Scientist: How does a binder grip a helical surface where small nonpolar patches lie among charged glutamates and lysines, with a loop and a strand alongside? That is the problem posed by this site on septation protein SpoVG, from the Bacteroidota/Chlorobiota group.

The target sequence is: MRVLNMKKFSGSNHLRAFFDVETTEEITIKGFKIADGKNGLFIAPPSDQDKNDKKKYWDKVKMPRELKEKLTTMALAEYEKLSG

The starting nanobody is: QVQLVESGGGSVQAGGSLRLSCAASGSTFIIVRMGWFRQAPGKEREGVAALISYNGETYYANSVKGRFTVSLDNAKNTVYLQMNSLKPEDTALYYCAALAFNLDDEPPLGARKYWGQGTQVTVSA

Predicted structure:
């Protein structure tokens, strides 16, 4: 599993970056995000806005907790490289 | 919740060596990156060395390359800074820093920066 195409975003109070994920099967999942929340920096999967409630979003990718922990570690490490 | 405790600071003569330690403890957490910063009197804090936990990659300031080595003991959640061939210019307060997330948070997997209290390194001519 690889983190790809990390791009920092500076136009928001909470959104920090976009990135893509390549799985071990070589599937590329585009549109992951790094955001700053009440407990610090976190990752969010690509999502769709709910058609009936514009404040609600639906995750397009689900991951078991252990895989999410691993991906969070990898993504935040790449993000910190860009910040120095 | 996460605590960083530095040790190993002190006074040495130029050309000497010191080994700094920084132990991370507290809640159940995962370290993303650990490293060392330093601040001399009248100067801004600067990064010295860092280590990425999941792949072991290391980074050094140009002023310390070849003299300082950062390493991590994952079993102890402890990062070390081996400082060799010390110069008077290395005199500073050395801070341990970590980017880590706490598995017990609600919501979980948010990462924060944590800082130690600092340990003084003094190198005399």
């Amino acid at each position: 599993m690889r983190v790809l195409n990390m791009k920092k975003f500076s136009g928001s109070n909470h959104l920090r970056a976009f990135f893509d994920v390549e799985t071990t099967e070589e599937i590329t999942i585009k549109g992951f995000k790094i955001a700053d929340g009440k407990n610090g920096l976190f990752i969010a999967p690509p999502s769709d806005q709910d058609k009936n409630d514009k404040k609600k979003y639906w995750d397009k990718v689900k991951m078991p907790r252990e895989l999410k922990e691993k991906l969070t570690t990898m993504a935040l490490a790449e993000y910190e490289k860009l910040s120095g | 919740q996460v605590q960083l405790v530095e040790s190993g600071g002190g006074s040495v003569q130029a050309g000497g060596s010191l080994r700094l330690s920084c132990a991370a403890s507290g809640s159940t957490f995962i370290i993303v990156r650990m490293g060392w910063f330093r601040q001399a009197p009248g100067k801004e804090r600067e990064g010295v060395a860092a280590l990425i936990s999941y792949n072991g990659e290391t980074y050094y300031a140009n002023s310390v390359k070849g003299r300082f080595t950062v390493s991590l003991d994952n079993a102890k959640n402890t990062v070390y800074l081996q400082m060799n061939s010390l110069k008077p210019e290395d005199t500073a307060l050395y801070y341990c820093a970590a980017l880590a997330f706490n598995l017990d948070d609600e919501p979980p997997l948010g990462a924060r920066k944590y800082w130690g209290q600092g340990t003084q390194v003094t190198v005399s001519a």

Colleague: Its binding loops divide the work. CDR1 and CDR2 lie along the target's helix between Glu69 and Lys81, while CDR3 also reaches target Asn39 and Leu41. Numbering is sequential along each chain, with no antibody scheme. All structures and outcomes here are computed, and none is confirmed by experiment.

Scientist: What does Ile52→Phe do in CDR2?

Colleague: It is predicted to bind better and becomes the working design. Isoleucine rests against target Ala77, whereas phenylalanine also reaches Glu80 and Lys81. The ring probably covers more of the helix, including the carbon stems of those charged side chains.

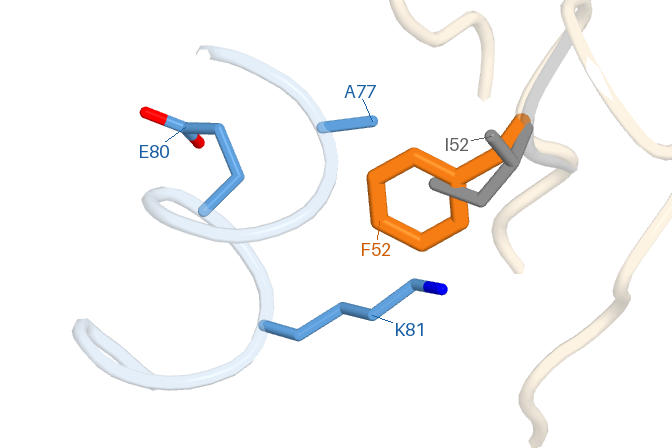
Ile52→Phe, with the old side chain gray, the new one orange, and target Ala77, Glu80 and Lys81 blue. Dashes in these pictures mark polar contacts in a single prediction; the description keeps to bonds found in a majority of the models.

Scientist: And a different ring there, Phe52→His?

Colleague: That ranks far worse. The variant cannot be placed reliably on the target, so its contacts are unknown. A smaller, more polar ring may be a poor substitute over target Ala77, Glu80 and Lys81.

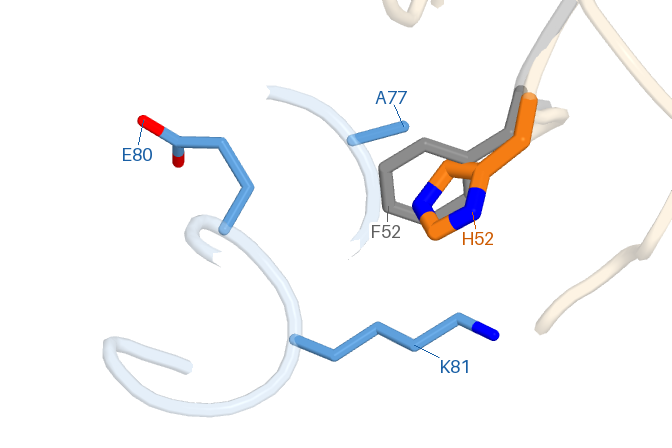
Phe52→His beside target Ala77, Glu80 and Lys81.

Scientist: What about Glu57→Gln, also in CDR2?

Colleague: It is expected to reduce affinity. Glutamate forms a salt bridge with target Lys81, while neutral glutamine finds no lasting partner, suggesting that the charge helps here. Other contacts shift too: the binder gains some at target Ser83 and Gly84, but its Tyr54 loses a hydrogen bond to target Glu78.

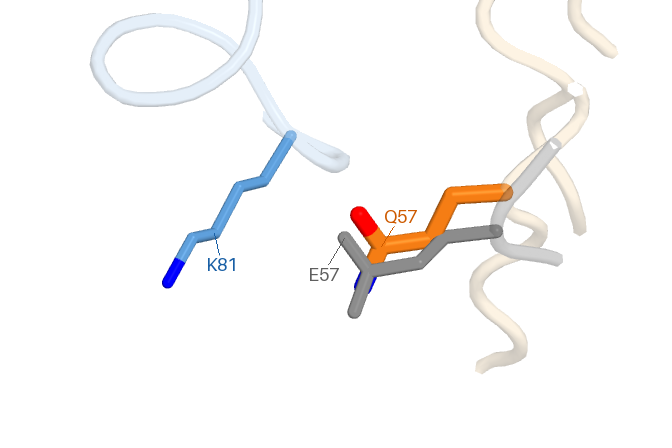
Glu57→Gln beside target Lys81.

Scientist: How does nearby Tyr54→Trp fare?

Colleague: It is predicted to bind far worse, with no dependable arrangement of the complex. Tyrosine lies against target Met74 and Ala77 and hydrogen-bonds to Glu78 and Lys81. Tryptophan is bulkier and lacks the hydroxyl, and either difference could matter.

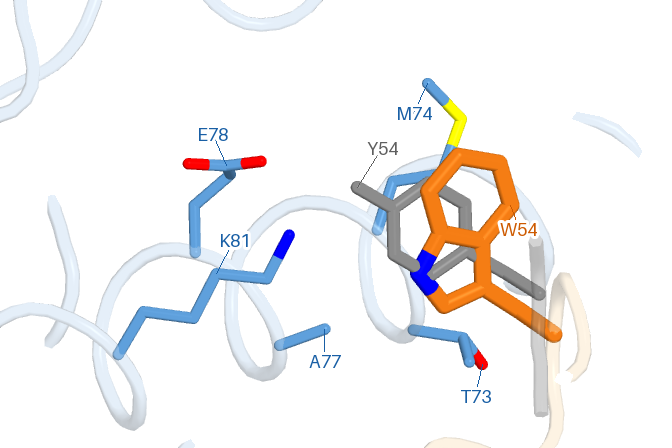
Tyr54→Trp with target Thr73, Met74, Ala77, Glu78 and Lys81.

Scientist: In CDR3, what comes of Pro107→Glu?

Colleague: It ranks about the same, so proline stays. A backbone hydrogen bond to target Asn39 gives way to a salt bridge with Lys68, and binder Leu109 loses contact with target Glu69. The gain and losses may simply cancel.

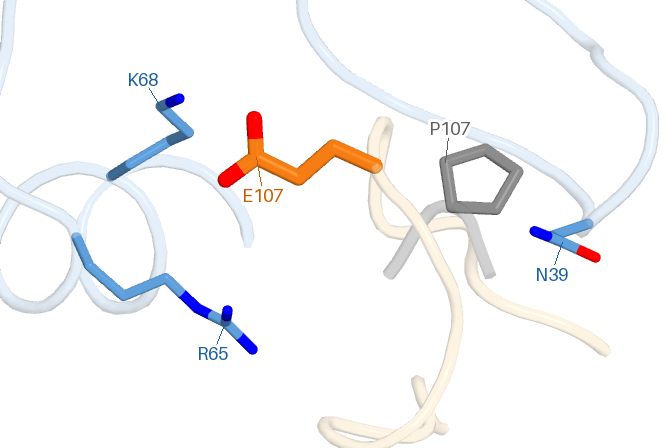
Pro107→Glu with target Asn39, Arg65 and Lys68.

Scientist: And Leu109→Phe in the same loop?

Colleague: That is computed to be strongly unfavorable. Leucine nestles against target Lys68 and Glu69, and with phenylalanine no credible complex emerges. A rigid, flat ring may not fit the space that a branched side chain fills.

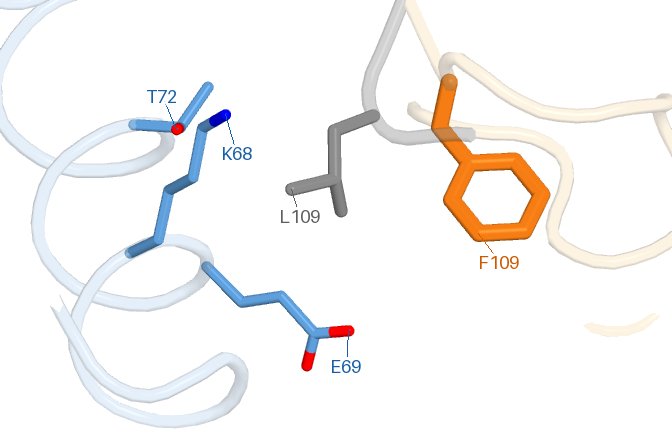
Leu109→Phe with target Lys68, Glu69 and Thr72.

Scientist: Back in CDR2, what does Phe52→Asp give?

Colleague: It ranks far worse, and the binder's placement becomes uncertain. Aspartate would give up the ring's coverage of target Ala77, Glu80 and Lys81. It would also bring negative charge near target Glu78 and Glu80, which plausibly outweighs any attraction to the lysine.

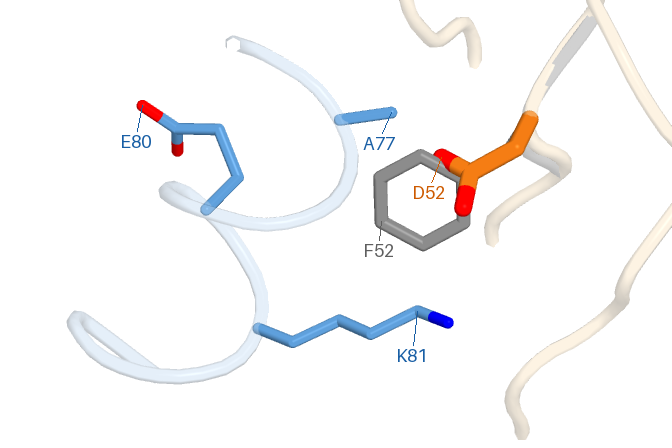
Phe52→Asp beside target Ala77, Glu80 and Lys81.

Scientist: What about a swap in each loop, Val32→Tyr/Ser53→Thr/Ala111→Gln?

Colleague: Together they are predicted to diminish binding sharply. In the working design, Val32 sits against target Thr73, Leu76 and Ala77, Ser53 only grazes target Thr73, and Ala111 makes a backbone-to-backbone hydrogen bond with target Leu41. Tyrosine might crowd the helix, but the variant has no trustworthy structure and no swap can be singled out.

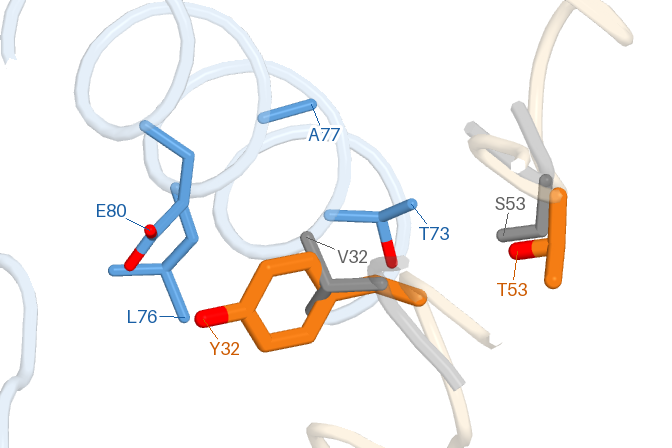
Val32→Tyr/Ser53→Thr with target Thr73, Leu76, Ala77 and Glu80.

Scientist: What happens with Phe101→Pro in CDR3?

Colleague: It is predicted to bind far worse, leaving the new contacts unresolved. Phenylalanine leans on target Thr72 and Thr73. Proline removes that broad surface and restricts the backbone, so it may also distort the loop.

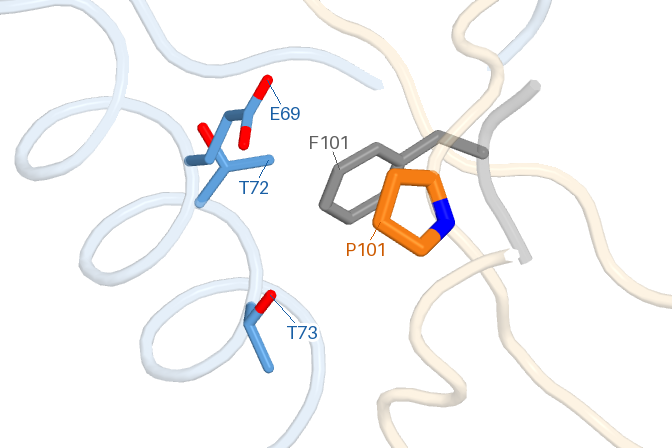
Phe101→Pro with target Glu69, Thr72 and Thr73.

Scientist: And Phe101→Arg?

Colleague: This also ranks far worse, again without a settled placement. Although target Glu69 is nearby, a positive charge apparently cannot replace the ring lying across the threonines. Both swaps point to a need for the ring's shape and nonpolar face.

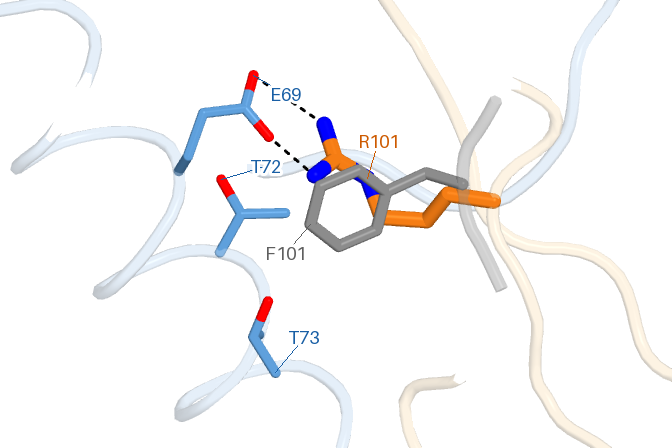
Phe101→Arg with target Glu69, Thr72 and Thr73.

Scientist: How does Leu109→Tyr compare with the working design?

Colleague: It is expected to reduce affinity. Tyrosine leaves leucine's place against target Lys68 and Glu69 and only brushes Asn39 and Phe42. Binder Pro108 gains a backbone hydrogen bond to target Asn39, but binder Phe101 loses target Thr73. As with phenylalanine, an aromatic ring seems ill suited to this space, though the penalty is smaller.

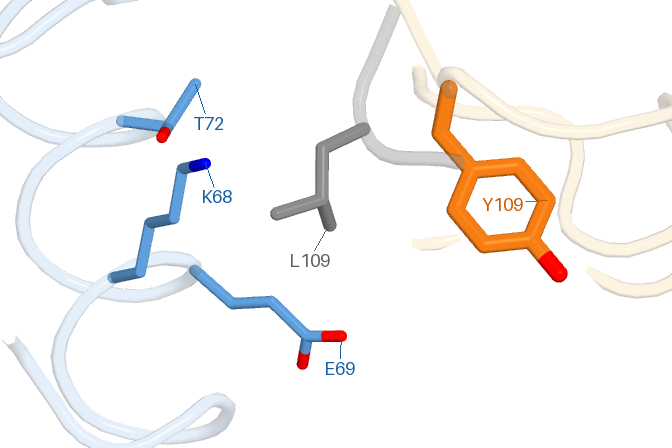
Leu109→Tyr with target Lys68, Glu69 and Thr72.

Scientist: What does Glu106→His do in that loop?

Colleague: It is computed to be unfavorable. Either residue makes a backbone hydrogen bond to target Asn39, so the local contact does not explain it. The cost may be indirect: despite some new contacts, binder Ile30 and Leu109 lose target Glu69, and binder Phe101 trades target Thr73 for Leu76.

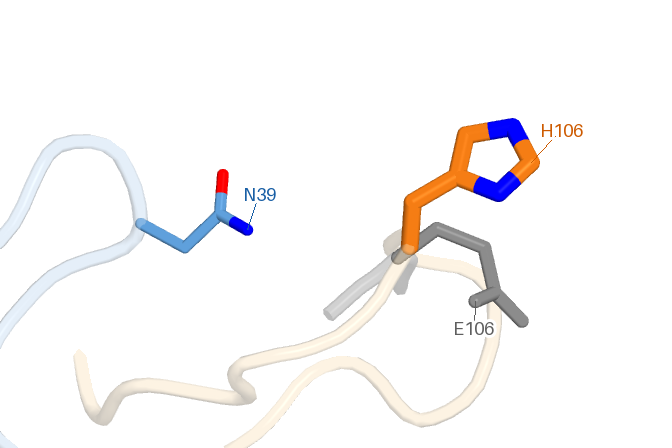
Glu106→His beside target Asn39.

Scientist: And Gly110→Phe, further along CDR3?

Colleague: That is predicted to boost binding, and it joins Phe52 in the working design. Glycine scarcely meets target Asn39, Gly40 and Leu41, whereas phenylalanine settles against Asn39, Gly40 and Phe42. Covering this loop and strand probably outweighs the loss of binder Ile30's contact with target Glu69.

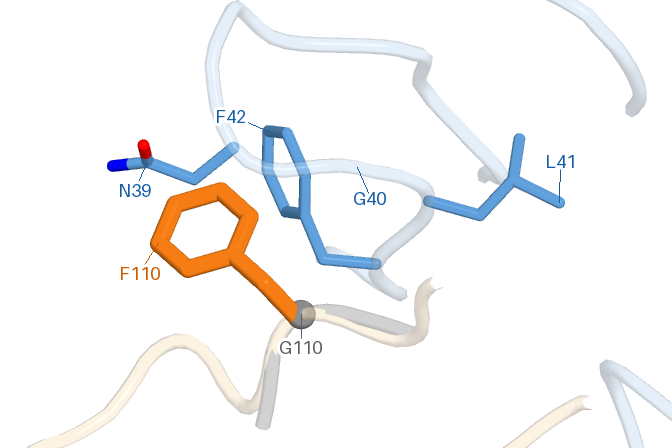
Gly110→Phe with target Asn39, Gly40, Leu41 and Phe42.

Scientist: What comes of Phe52→Tyr/Tyr54→Phe/Asp105→Tyr?

Colleague: The variant ranks far worse and yields no reliable complex. In CDR2, it adds a hydroxyl to the ring over target Ala77, Glu80 and Lys81, and removes one from the tyrosine that hydrogen-bonds to target Glu78 and Lys81. In CDR3, it enlarges a residue with a backbone hydrogen bond to target Arg65. Any of these could contribute.

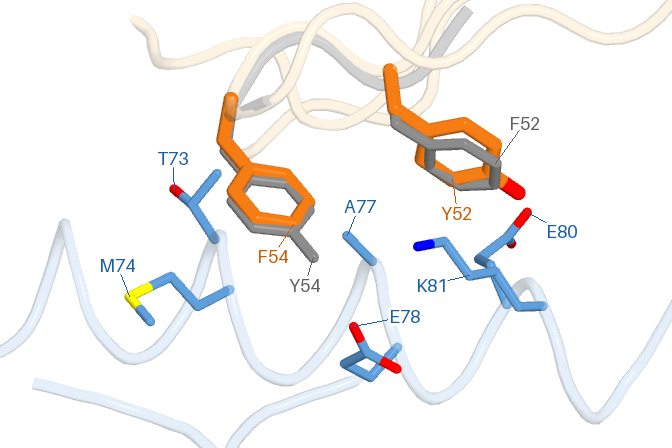
Phe52→Tyr/Tyr54→Phe with target Met74, Ala77, Glu78, Glu80 and Lys81.

Scientist: And Val32→Ser/Glu57→Trp/Leu109→Asn, across all three loops?

Colleague: It is expected to reduce affinity greatly, and how it would sit is unclear. Polar side chains replace the valine against target Leu76 and Ala77 and the leucine against target Glu69, while tryptophan cannot keep the salt bridge to target Lys81. Their separate costs are unknown.

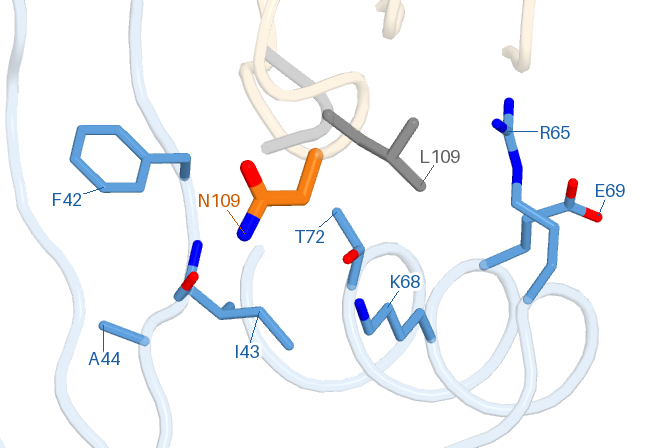
Leu109→Asn, overlaid on the earlier design's pose, with target Phe42, Arg65, Lys68, Glu69 and Thr72.

Scientist: What about Ile30→Arg in CDR1?

Colleague: It is predicted to bind better and is carried forward. Isoleucine touches target Thr73 in the working design, while arginine forms a salt bridge with target Glu69. Its reach and charge likely suit that acidic spot. A close approach between binder Glu57 and target Glu78, both negative, also disappears.

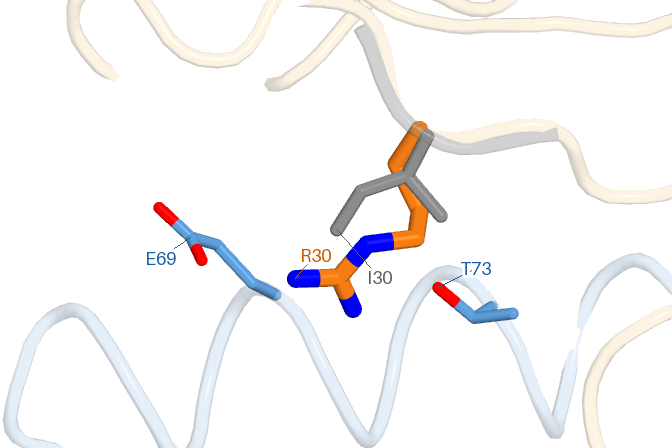
Ile30→Arg with target Glu69 and Thr73.

Scientist: How does Arg30→Ser/Phe52→Lys/Phe110→Tyr fare?

Colleague: Predicted binding is essentially unchanged, so the working design stands. Serine gives up the bridge to target Glu69, and tyrosine keeps phenylalanine's contacts with target Asn39, Gly40 and Phe42. Lysine still lies against target Ala77 and pairs with Glu78, while binder Arg33 and Glu57 lose their salt bridges. Position 52 can therefore do without a ring in this combination, perhaps because lysine offers both a carbon stem and a complementary charge.

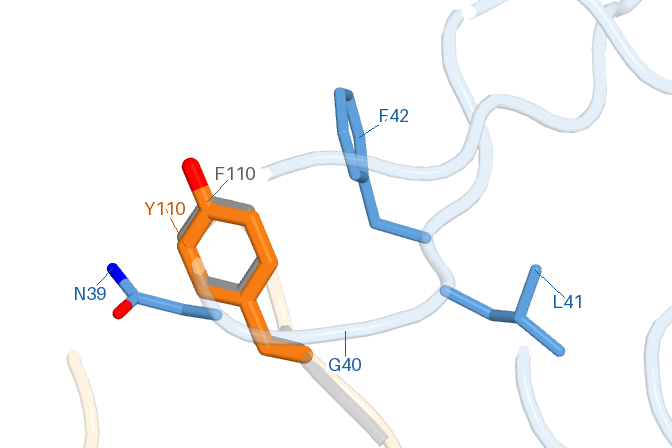
Phe110→Tyr with target Asn39, Gly40, Leu41 and Phe42.

Scientist: And Val32→Ile/Tyr59→Leu/Asn102→Ser?

Colleague: The set is expected to enhance affinity, and all three enter the working design. In CDR1, isoleucine keeps valine's contacts with target Leu76 and Ala77 and adds Thr73. In CDR2, leucine largely gives up tyrosine's contact with target Lys81. That lysine now rests against binder Glu57 and loses its hydrogen bond to binder Tyr54. In CDR3, position 102 only skims target Arg65 either way. Fuller packing by isoleucine is a plausible cause, but no variant isolates it.

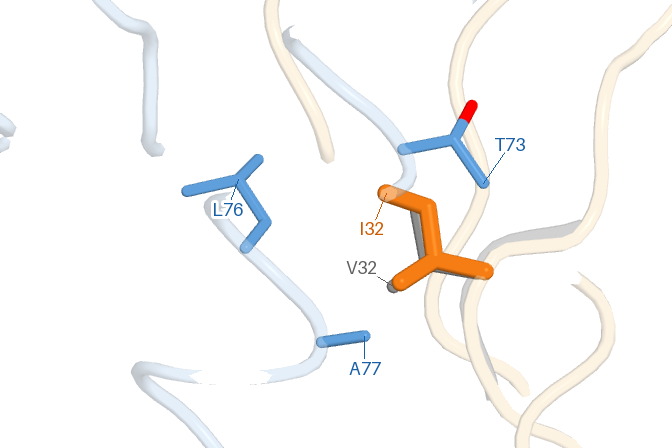
Val32→Ile with target Thr73, Leu76 and Ala77.

Scientist: Which design ranks best overall?

Colleague: That one, carrying Ile30→Arg/Val32→Ile/Ile52→Phe/Tyr59→Leu/Asn102→Ser/Gly110→Phe. It is predicted to bind far better than the starting nanobody, and its interface is modelled with confidence.

Its sequence is: QVQLVESGGGSVQAGGSLRLSCAASGSTFRIIRMGWFRQAPGKEREGVAALFSYNGETLYANSVKGRFTVSLDNAKNTVYLQMNSLKPEDTALYYCAALAFSLDDEPPLFARKYWGQGTQVTVSA

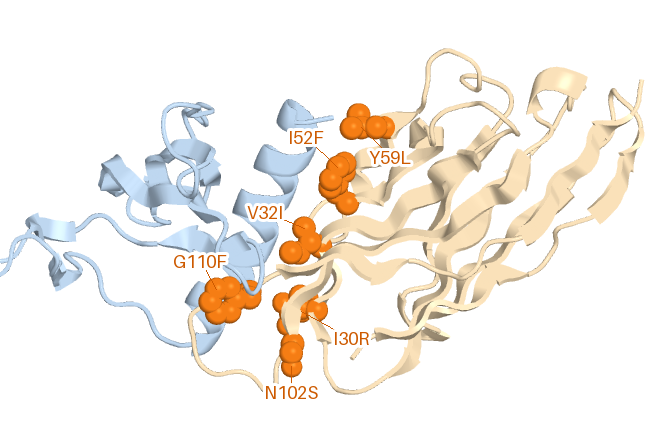
The final complex, with the target pale blue, the binder pale orange and the side chains that differ from the start as orange spheres.

Scientist: So what does this target want from a binder?

Colleague: The predictions favor nonpolar cover along the helix, bordered by complementary charges. Binder Ile32, Phe52 and Tyr54 surround target Ala77, with the tyrosine also hydrogen-bonding to target Glu78, and binder Phe101 covers target Glu69 and Thr72. Around them, binder Arg30, Arg33 and Glu57 pair with target Glu69, Glu80 and Lys81, respectively.

In CDR3, they favor leucine at 109 against target Lys68 and Glu69, and an aromatic ring at 110 over target Asn39, Gly40 and Phe42. Binder Ala111 and Arg112 secure that stretch through hydrogen bonds to target Leu41 and Asn39.

They disfavor histidine or aspartate at binder position 52, tryptophan at 54, glutamine at 57, proline or arginine at 101, histidine at 106, and phenylalanine or tyrosine at 109. Added bulk appears to help only where there is room for it and target surface left to cover.